# Minibinder variants against a peptidase M20 dimerisation domain-containing protein

The target is a peptidase M20 dimerisation domain-containing protein from Enterobacterales.

Target sequence: MTMTGKTLPAQRFHITLTGKGAHAARPHEGIDVIVIGSHIISALYALPGRHRQWTLGVTRITAGNSWNVLPQTAEIEGIVRSQDQYTDAQITTLIAGIAAGFGAETHVNWQPLSATEPGAPAWAL

Starting binder sequence: SYDKGYEILKPLLKELMAEGNSALMYVLLSMSLAALKARNKKHAREAMREIKRALKAFGNDDPAIREELKEKYKELKALA

The two are predicted to dock like this:
Amino acid sequence: MTMTGKTLPAQRFHITLTGKGAHAARPHEGIDVIVIGSHIISALYALPGRHRQWTLGVTRITAGNSWNVLPQTAEIEGIVRSQDQYTDAQITTLIAGIAAGFGAETHVNWQPLSATEPGAPAWAL
Amino acid sequence: SYDKGYEILKPLLKELMAEGNSALMYVLLSMSLAALKARNKKHAREAMREIKRALKAFGNDDPAIREELKEKYKELKALA
């Protein structure tokens, strides 16, 4: 949460989704973390609404290792800077709530982005 | 549980609705799924009201999520 117009520093997020694997021919027997992840990403990109100082980028998504198996887990990583709209706790609540509606569990890890980290993008500094 | 997920999202939905933030559509979809999976008639009736408010308040932004919510409304009505 930001106070009185101050910007929050950029943060890295790492989302772990846990569902239930299934053979792709029987998707109703599982909890499809790829579909759930797509909804979470869409919600994250919708959060800025009309706020022009919001910067968010999903930079990595990892799930699955076989064309005929729905994976049990997925990971989503990215960077966010919000000027004063939503705290990391509120964003975590959004992620966890979306996942829970589909029957999946989540864990979200937040790390501040340091200017000394290799590969830090210019907008995050 | 699905009922816990629904209740966790309710205050966030209110906040997003007050700000006119279209992320509310994805929150409503999740709340609707939770109500259906738990077969919770009270939650189903609440979600139906919120879908009507959201569809009326937001124009044709993101037609795919709007169509998903219309489908969930029908399922919620059958449960309610």

All structures and binding outcomes here are computed predictions, and none has been measured.

## Along the first and second helices

What happens when the binder's Tyr2 is changed to Asp? This tyrosine, at the start of the first helix, rests against the target's Gly103. Predicted affinity is essentially unchanged, and the starting design remains the incumbent, the best design so far and the basis for the next mutant. Asp2 has no lasting contact with the target. Elsewhere, binder Ile8 meets target Gly97, while binder Asn21 stops packing against target Leu47. The ring at position 2 appears dispensable.

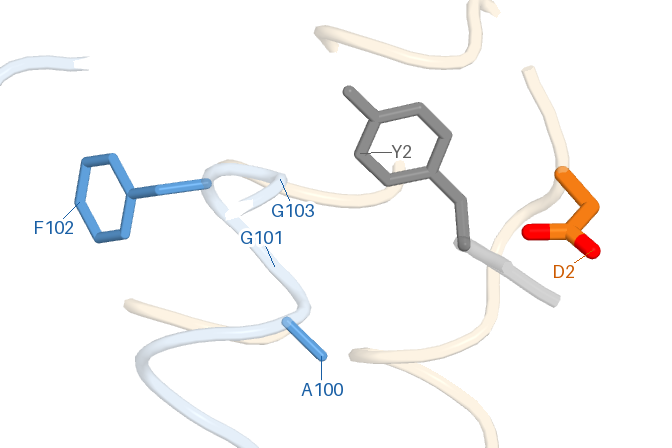
Tyr2 to Asp, with the old side chain in gray, the new one in orange, and target residues Ala100 through Gly103 in blue. The close-ups each come from a single predicted structure, whose polar contacts are dashed; the text goes by what most predictions agree on, which may be fewer bonds.

How does the design respond to changing Tyr26 to Gln? From the binder's second helix, the tyrosine lies across the target's Ser42, Ala43 and Ala46. Predicted affinity decreases, so the substitution is dropped. Gln26 still reaches Ser42 and Ala43 and forms a hydrogen bond to target His39, but loses Ala46. The new bond probably cannot make up for a broad ring covering these small residues.

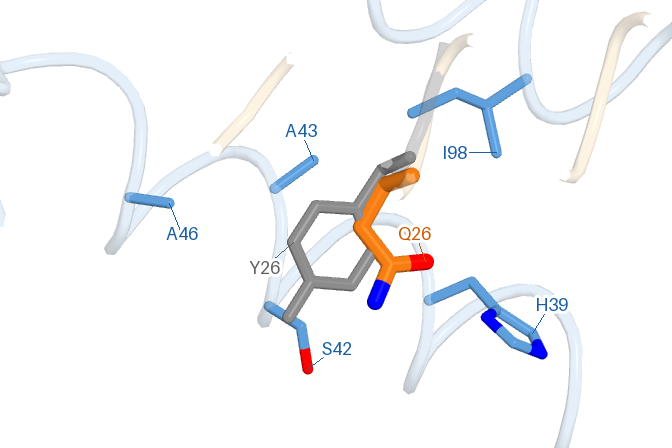
Tyr26 to Gln, with the target's His39, Ser42, Ala43, Ala46 and Ile98.

What follows from changing Val27 to Glu? This valine in the binder's second helix only grazes the target's Leu94. The substitution is predicted to be severely damaging. The mutant has no reliable modelled position on the target, so its contacts cannot be read. A likely cause is the placement of a longer, charged side chain beside a hydrophobic surface, where it would shed water without finding a partner.

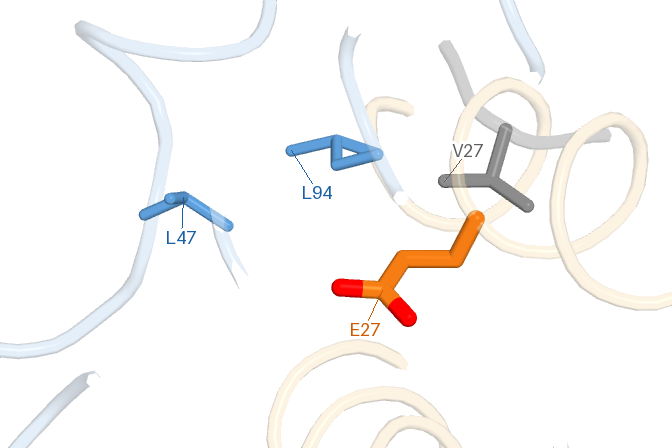
Val27 to Glu, shown with Leu47 and Leu94 of the target.

What is the effect of changing Leu9 to Tyr? The leucine extends from the binder's first helix to the target's Gly97. Predicted affinity decreases sharply, and no trustworthy bound arrangement emerges. Because glycine has no side chain, a neighboring helix can approach it closely. A large, rigid tyrosine may obstruct that approach.

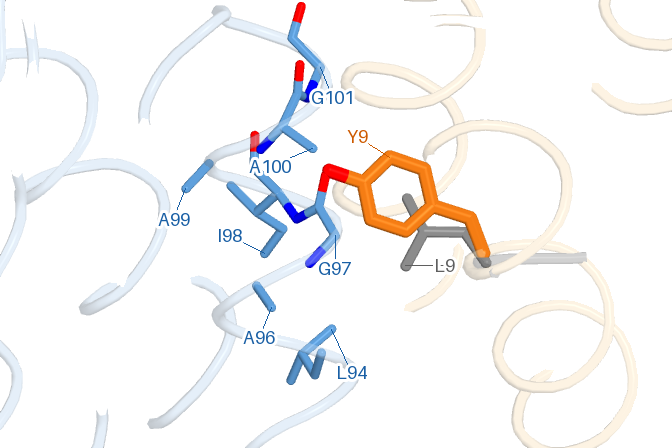
Leu9 to Tyr, laid onto the incumbent's pose near the target's Leu94, Gly97, Ile98 and Gly101.

Does it matter if Glu19 is changed to Gln? Late in the binder's first helix, the glutamate leans on the target's Tyr86 and forms a hydrogen bond with it. The substitution is predicted to be tolerated, but brings no gain and is not kept. Gln19 preserves both interactions. An amide of similar length can also bond to tyrosine, so the negative charge seems unnecessary.

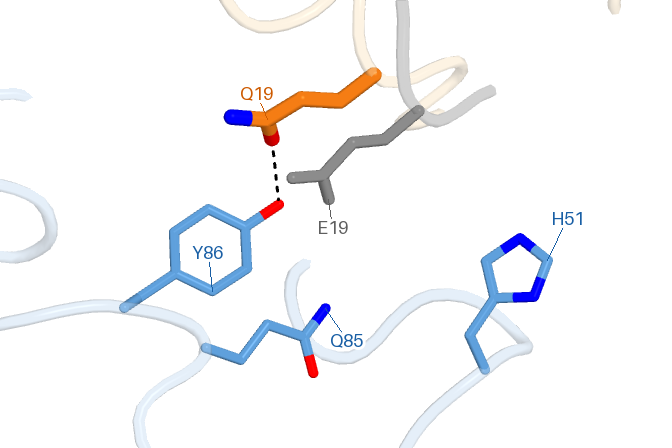
Glu19 to Gln, with target residues His51, Gln85 and Tyr86.

What does changing Leu29 to Met do? This leucine in the binder's second helix sits against the target's His39. Predicted affinity holds about level, and the incumbent stays. Met29 only brushes the histidine, which suggests that close packing there contributes little, or that a flexible hydrophobic chain is an adequate stand-in.

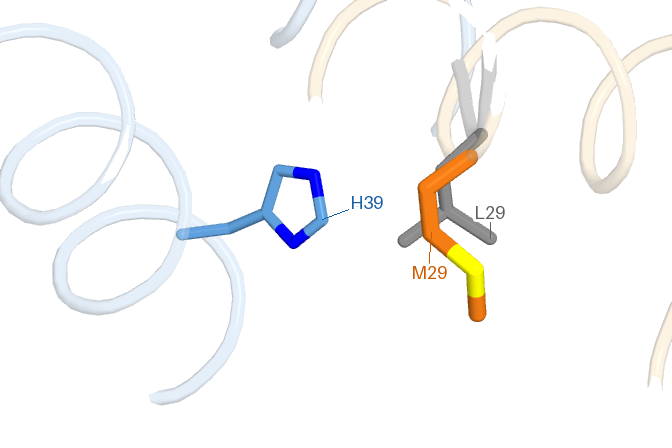
Leu29 to Met beside the target's His39.

How does a mutant with Glu19 changed to Thr fare? The incumbent's glutamate has both packing and a hydrogen bond with target Tyr86. There is no appreciable shift in predicted affinity, and glutamate is retained. The shorter Thr19 hardly reaches Tyr86, and binder Asn21 also loses its hydrogen bond to that tyrosine. These polar contacts probably add little, perhaps because water can satisfy the same groups.

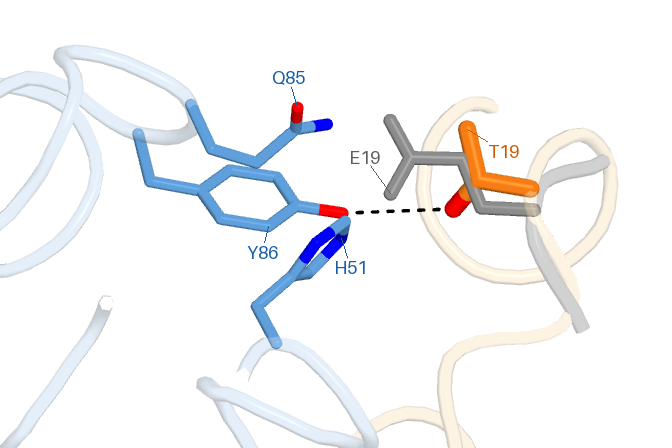
Glu19 to Thr, shown with His51, Gln85 and Tyr86 of the target.

## The target-facing side of the second helix

What happens on changing Tyr26 to Ser? The binder's ring covers Ser42, Ala43 and Ala46 on a target helix. Predicted affinity decreases steeply, and the mutant cannot be placed on the target with confidence. Serine has a hydroxyl group, as tyrosine does, but none of its reach or flat surface. Loss of the ring is the likely explanation.

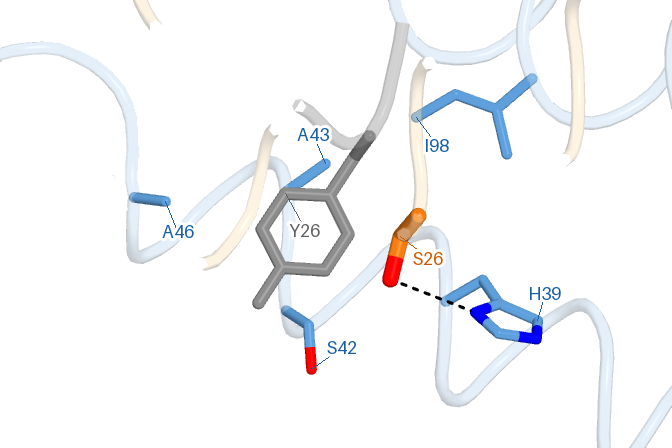
Tyr26 to Ser, with target residues including Ser42, Ala43 and Ala46.

And what of Tyr26 to Met? Here a flexible hydrophobic chain replaces the ring that lies over the target's Ser42, Ala43 and Ala46. This substitution is predicted to be highly damaging, and the bound geometry is again uncertain. Hydrophobicity alone seems insufficient, so shape probably matters. Glutamine may have suffered less because of its hydrogen bond to target His39.

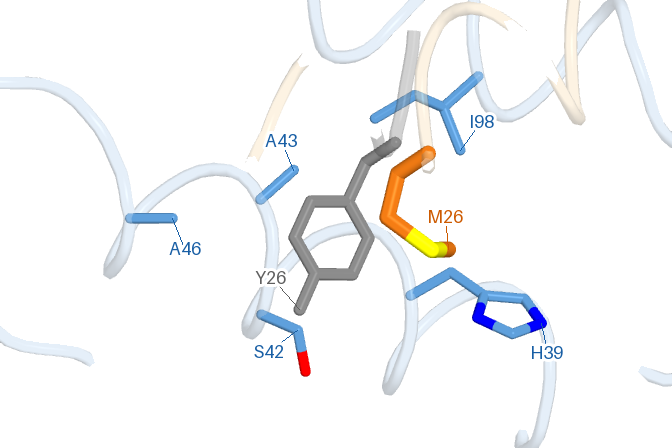
Tyr26 to Met, with His39, Ser42, Ala43, Ala46 and Ile98 of the target.

What comes of changing Leu33 to Phe? Farther along the binder's second helix, this leucine contacts the target's Phe102. Predicted affinity increases greatly, and the mutant becomes the incumbent, so Phe33 is carried forward. The new ring packs against Phe102, and binder Leu29 and Ser30 now touch that residue too. The broader aromatic surface plausibly fits the target's ring better and helps the helix settle around it.

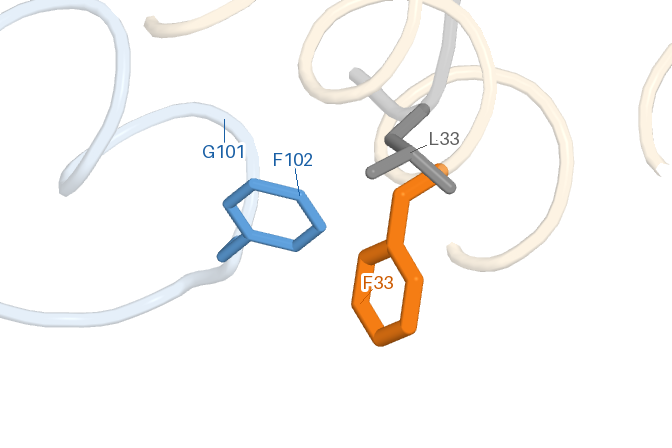
Leu33 to Phe beside the target's Gly101 and Phe102.

How does the new incumbent respond to changing Val27 to Asp? In this design, the binder's valine rests against target Ile98. The result is a large decrease in predicted affinity, and valine stays. Asp27 makes no persistent contact with the target. Both acids tried here fare badly despite their different lengths, which points to charge in a hydrophobic setting as the probable cause.

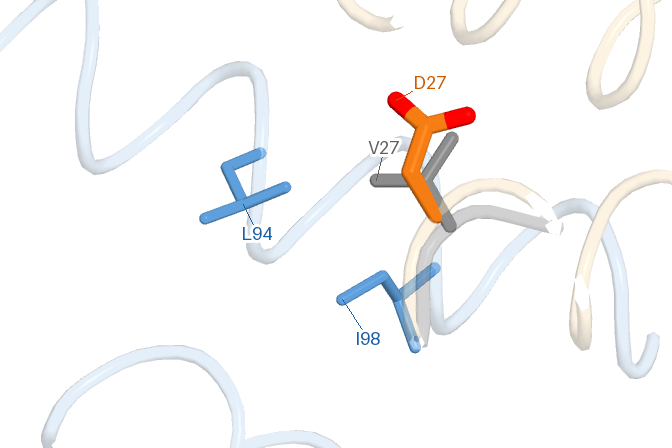
Val27 to Asp, with target residues Leu94 and Ile98.

## The outer helices and the patch around target Ala43

Does changing Asp61 to Glu make a difference? The aspartate lies in the binder's third helix and has no stable contact with the target. Predicted affinity stays much the same, and the substitution is not adopted. Glu61 is also away from the target, so a slightly longer side chain with the same charge presumably has little to alter.

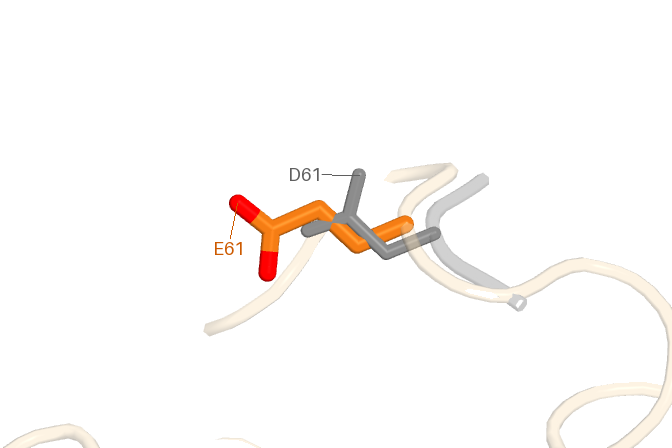
Asp61 to Glu, with no target residue near enough to be drawn.

What about changing Gly59 to Pro? This glycine, also in the binder's third helix, lies outside the interface. The substitution is predicted to be tolerated, without displacing the incumbent. Pro59 does not engage the target, though binder Ala23 loses its contact with target Ala46. Proline often disrupts helices, and the contacts do not explain why it is accepted here.

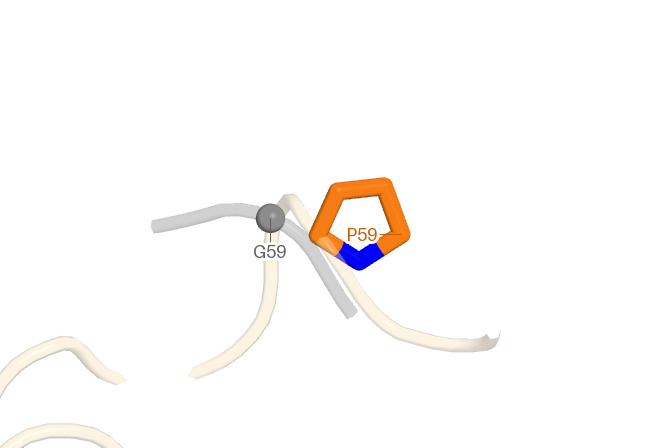
Gly59 to Pro, with no target residue within drawing distance.

What is the result of changing Tyr26 to Phe? In the incumbent, the tyrosine presses on the target's Ser42 and Ala43. Predicted affinity is about equal, so tyrosine remains. Phe26 keeps the same contacts. Set beside the losses with glutamine, serine and methionine, this suggests that the aromatic ring does the work and the hydroxyl is optional.

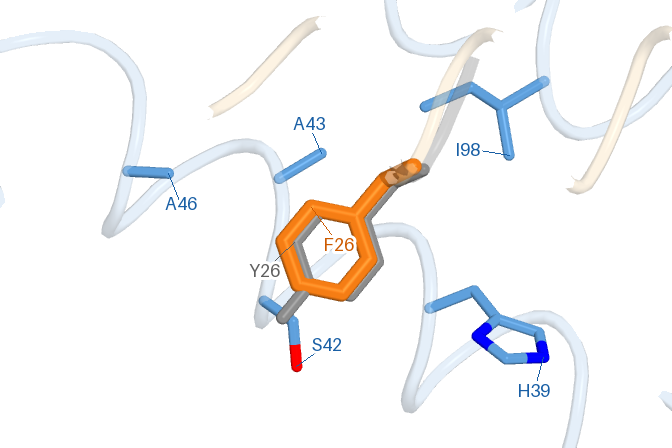
Tyr26 to Phe, shown with the target's His39, Ser42, Ala43, Ala46 and Ile98.

How does changing Glu68 to Gln affect the design? From the binder's fourth helix, the glutamate makes only glancing contact with target His39. The substitution is predicted to be neutral and is left behind. Gln68 touches the histidine just as lightly, while binder Tyr26 regains contact with target Ala46. The charge at this fringe position seems to matter little.

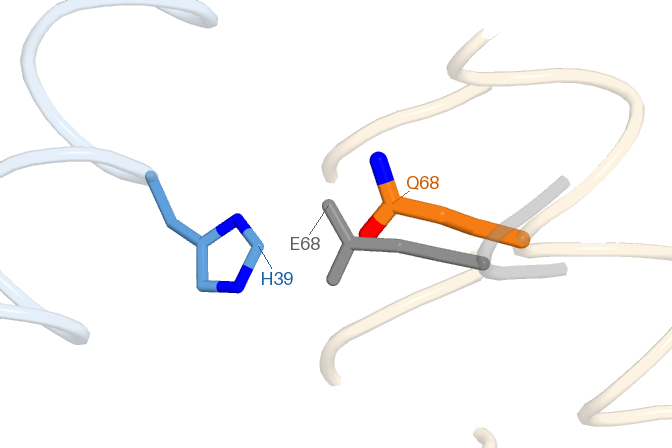
Glu68 to Gln near His39 of the target.

What happens when Ala23 is changed to Glu? Early in the binder's second helix, the alanine nestles against the target's Ala46 and Leu47. Predicted affinity decreases drastically, and the mutant yields no dependable model of the complex. A space suited to a methyl group probably cannot accept a long, charged side chain, although this mutant does not separate size from charge.

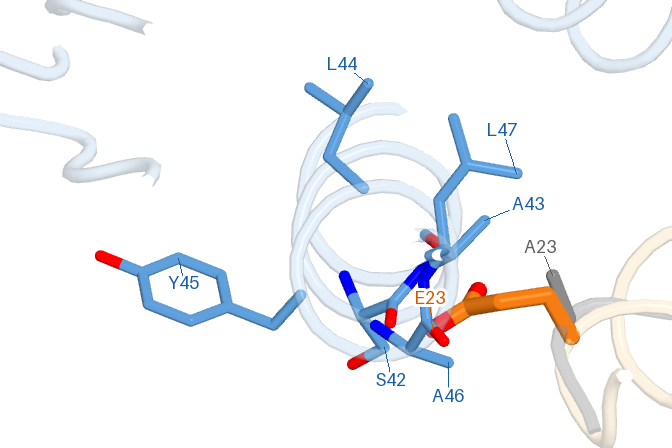
Ala23 to Glu, laid onto the incumbent's pose beside target residues Ser42 through Leu47.

## Opposite target Gly97 and His39

What does changing Leu9 to Gly do? In the incumbent, this first-helix leucine contacts the target's Gly97 and Ile98. The substitution is predicted to be advantageous, and the mutant, carrying both Gly9 and Phe33, becomes the incumbent. Gly9 has no consistent target contact, but binder Ile8 now packs against target Ala100. Removing bulk may let the helix sit more favorably, which would fit the damage predicted for tyrosine here. This reading is tentative, since glycine usually makes helices less stable.

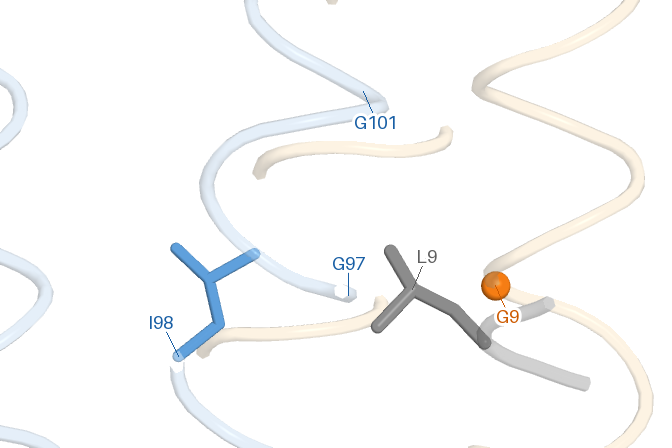
Leu9 to Gly, with target residues Gly97, Ile98 and Gly101.

What follows from changing Glu68 to Ser? The binder's glutamate still only skims target His39. Predicted affinity is effectively unmoved, and the incumbent stands. The shorter Ser68 has no sustained contact with the target. Together with the glutamine mutant, this implies that neither charge nor reach is important here.

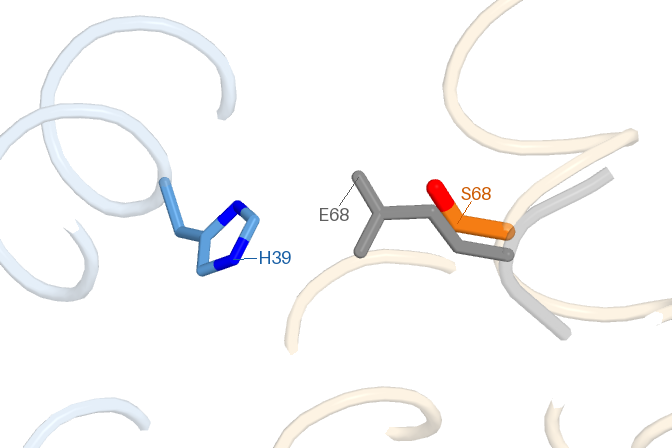
Glu68 to Ser, shown with the target's His39.

## The interface as a whole

The best design overall combines Leu33 to Phe with Leu9 to Gly. Its predicted affinity is far higher than that of the starting design, and its interface is modelled with confidence.

Final binder sequence: SYDKGYEIGKPLLKELMAEGNSALMYVLLSMSFAALKARNKKHAREAMREIKRALKAFGNDDPAIREELKEKYKELKALA

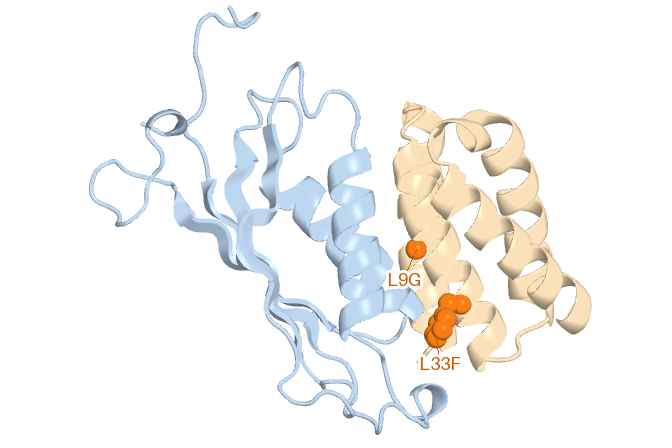
The whole final complex, with the target in pale blue, the binder in pale orange, and the substitutions Leu9 to Gly and Leu33 to Phe marked by orange spheres.

The predictions favor a binder that fits closely against the largely nonpolar faces of two target helices, with aromatic rings at binder positions 26 and 33. Phenylalanine is strongly preferred to leucine at 33, where it joins binder Leu29 and Ser30 around target Phe102. At 26, either tyrosine or phenylalanine covers target Ser42 and Ala43. In the final model, binder Ser30 also forms a hydrogen bond to the backbone of target Ile98, and binder Leu12 lies against target Thr93 and Leu94, though neither binder position was varied.

Around these rings, the predictions favor compact binder residues: glycine at 9, alanine at 23 and valine at 27. Positions 2, 19, 29, 59, 61 and 68 accept the substitutions tried without clear gain or loss. The changes predicted to be worth avoiding are a bulky ring at 9, an acidic side chain at 23 or 27, and removal of the aromatic ring at 26.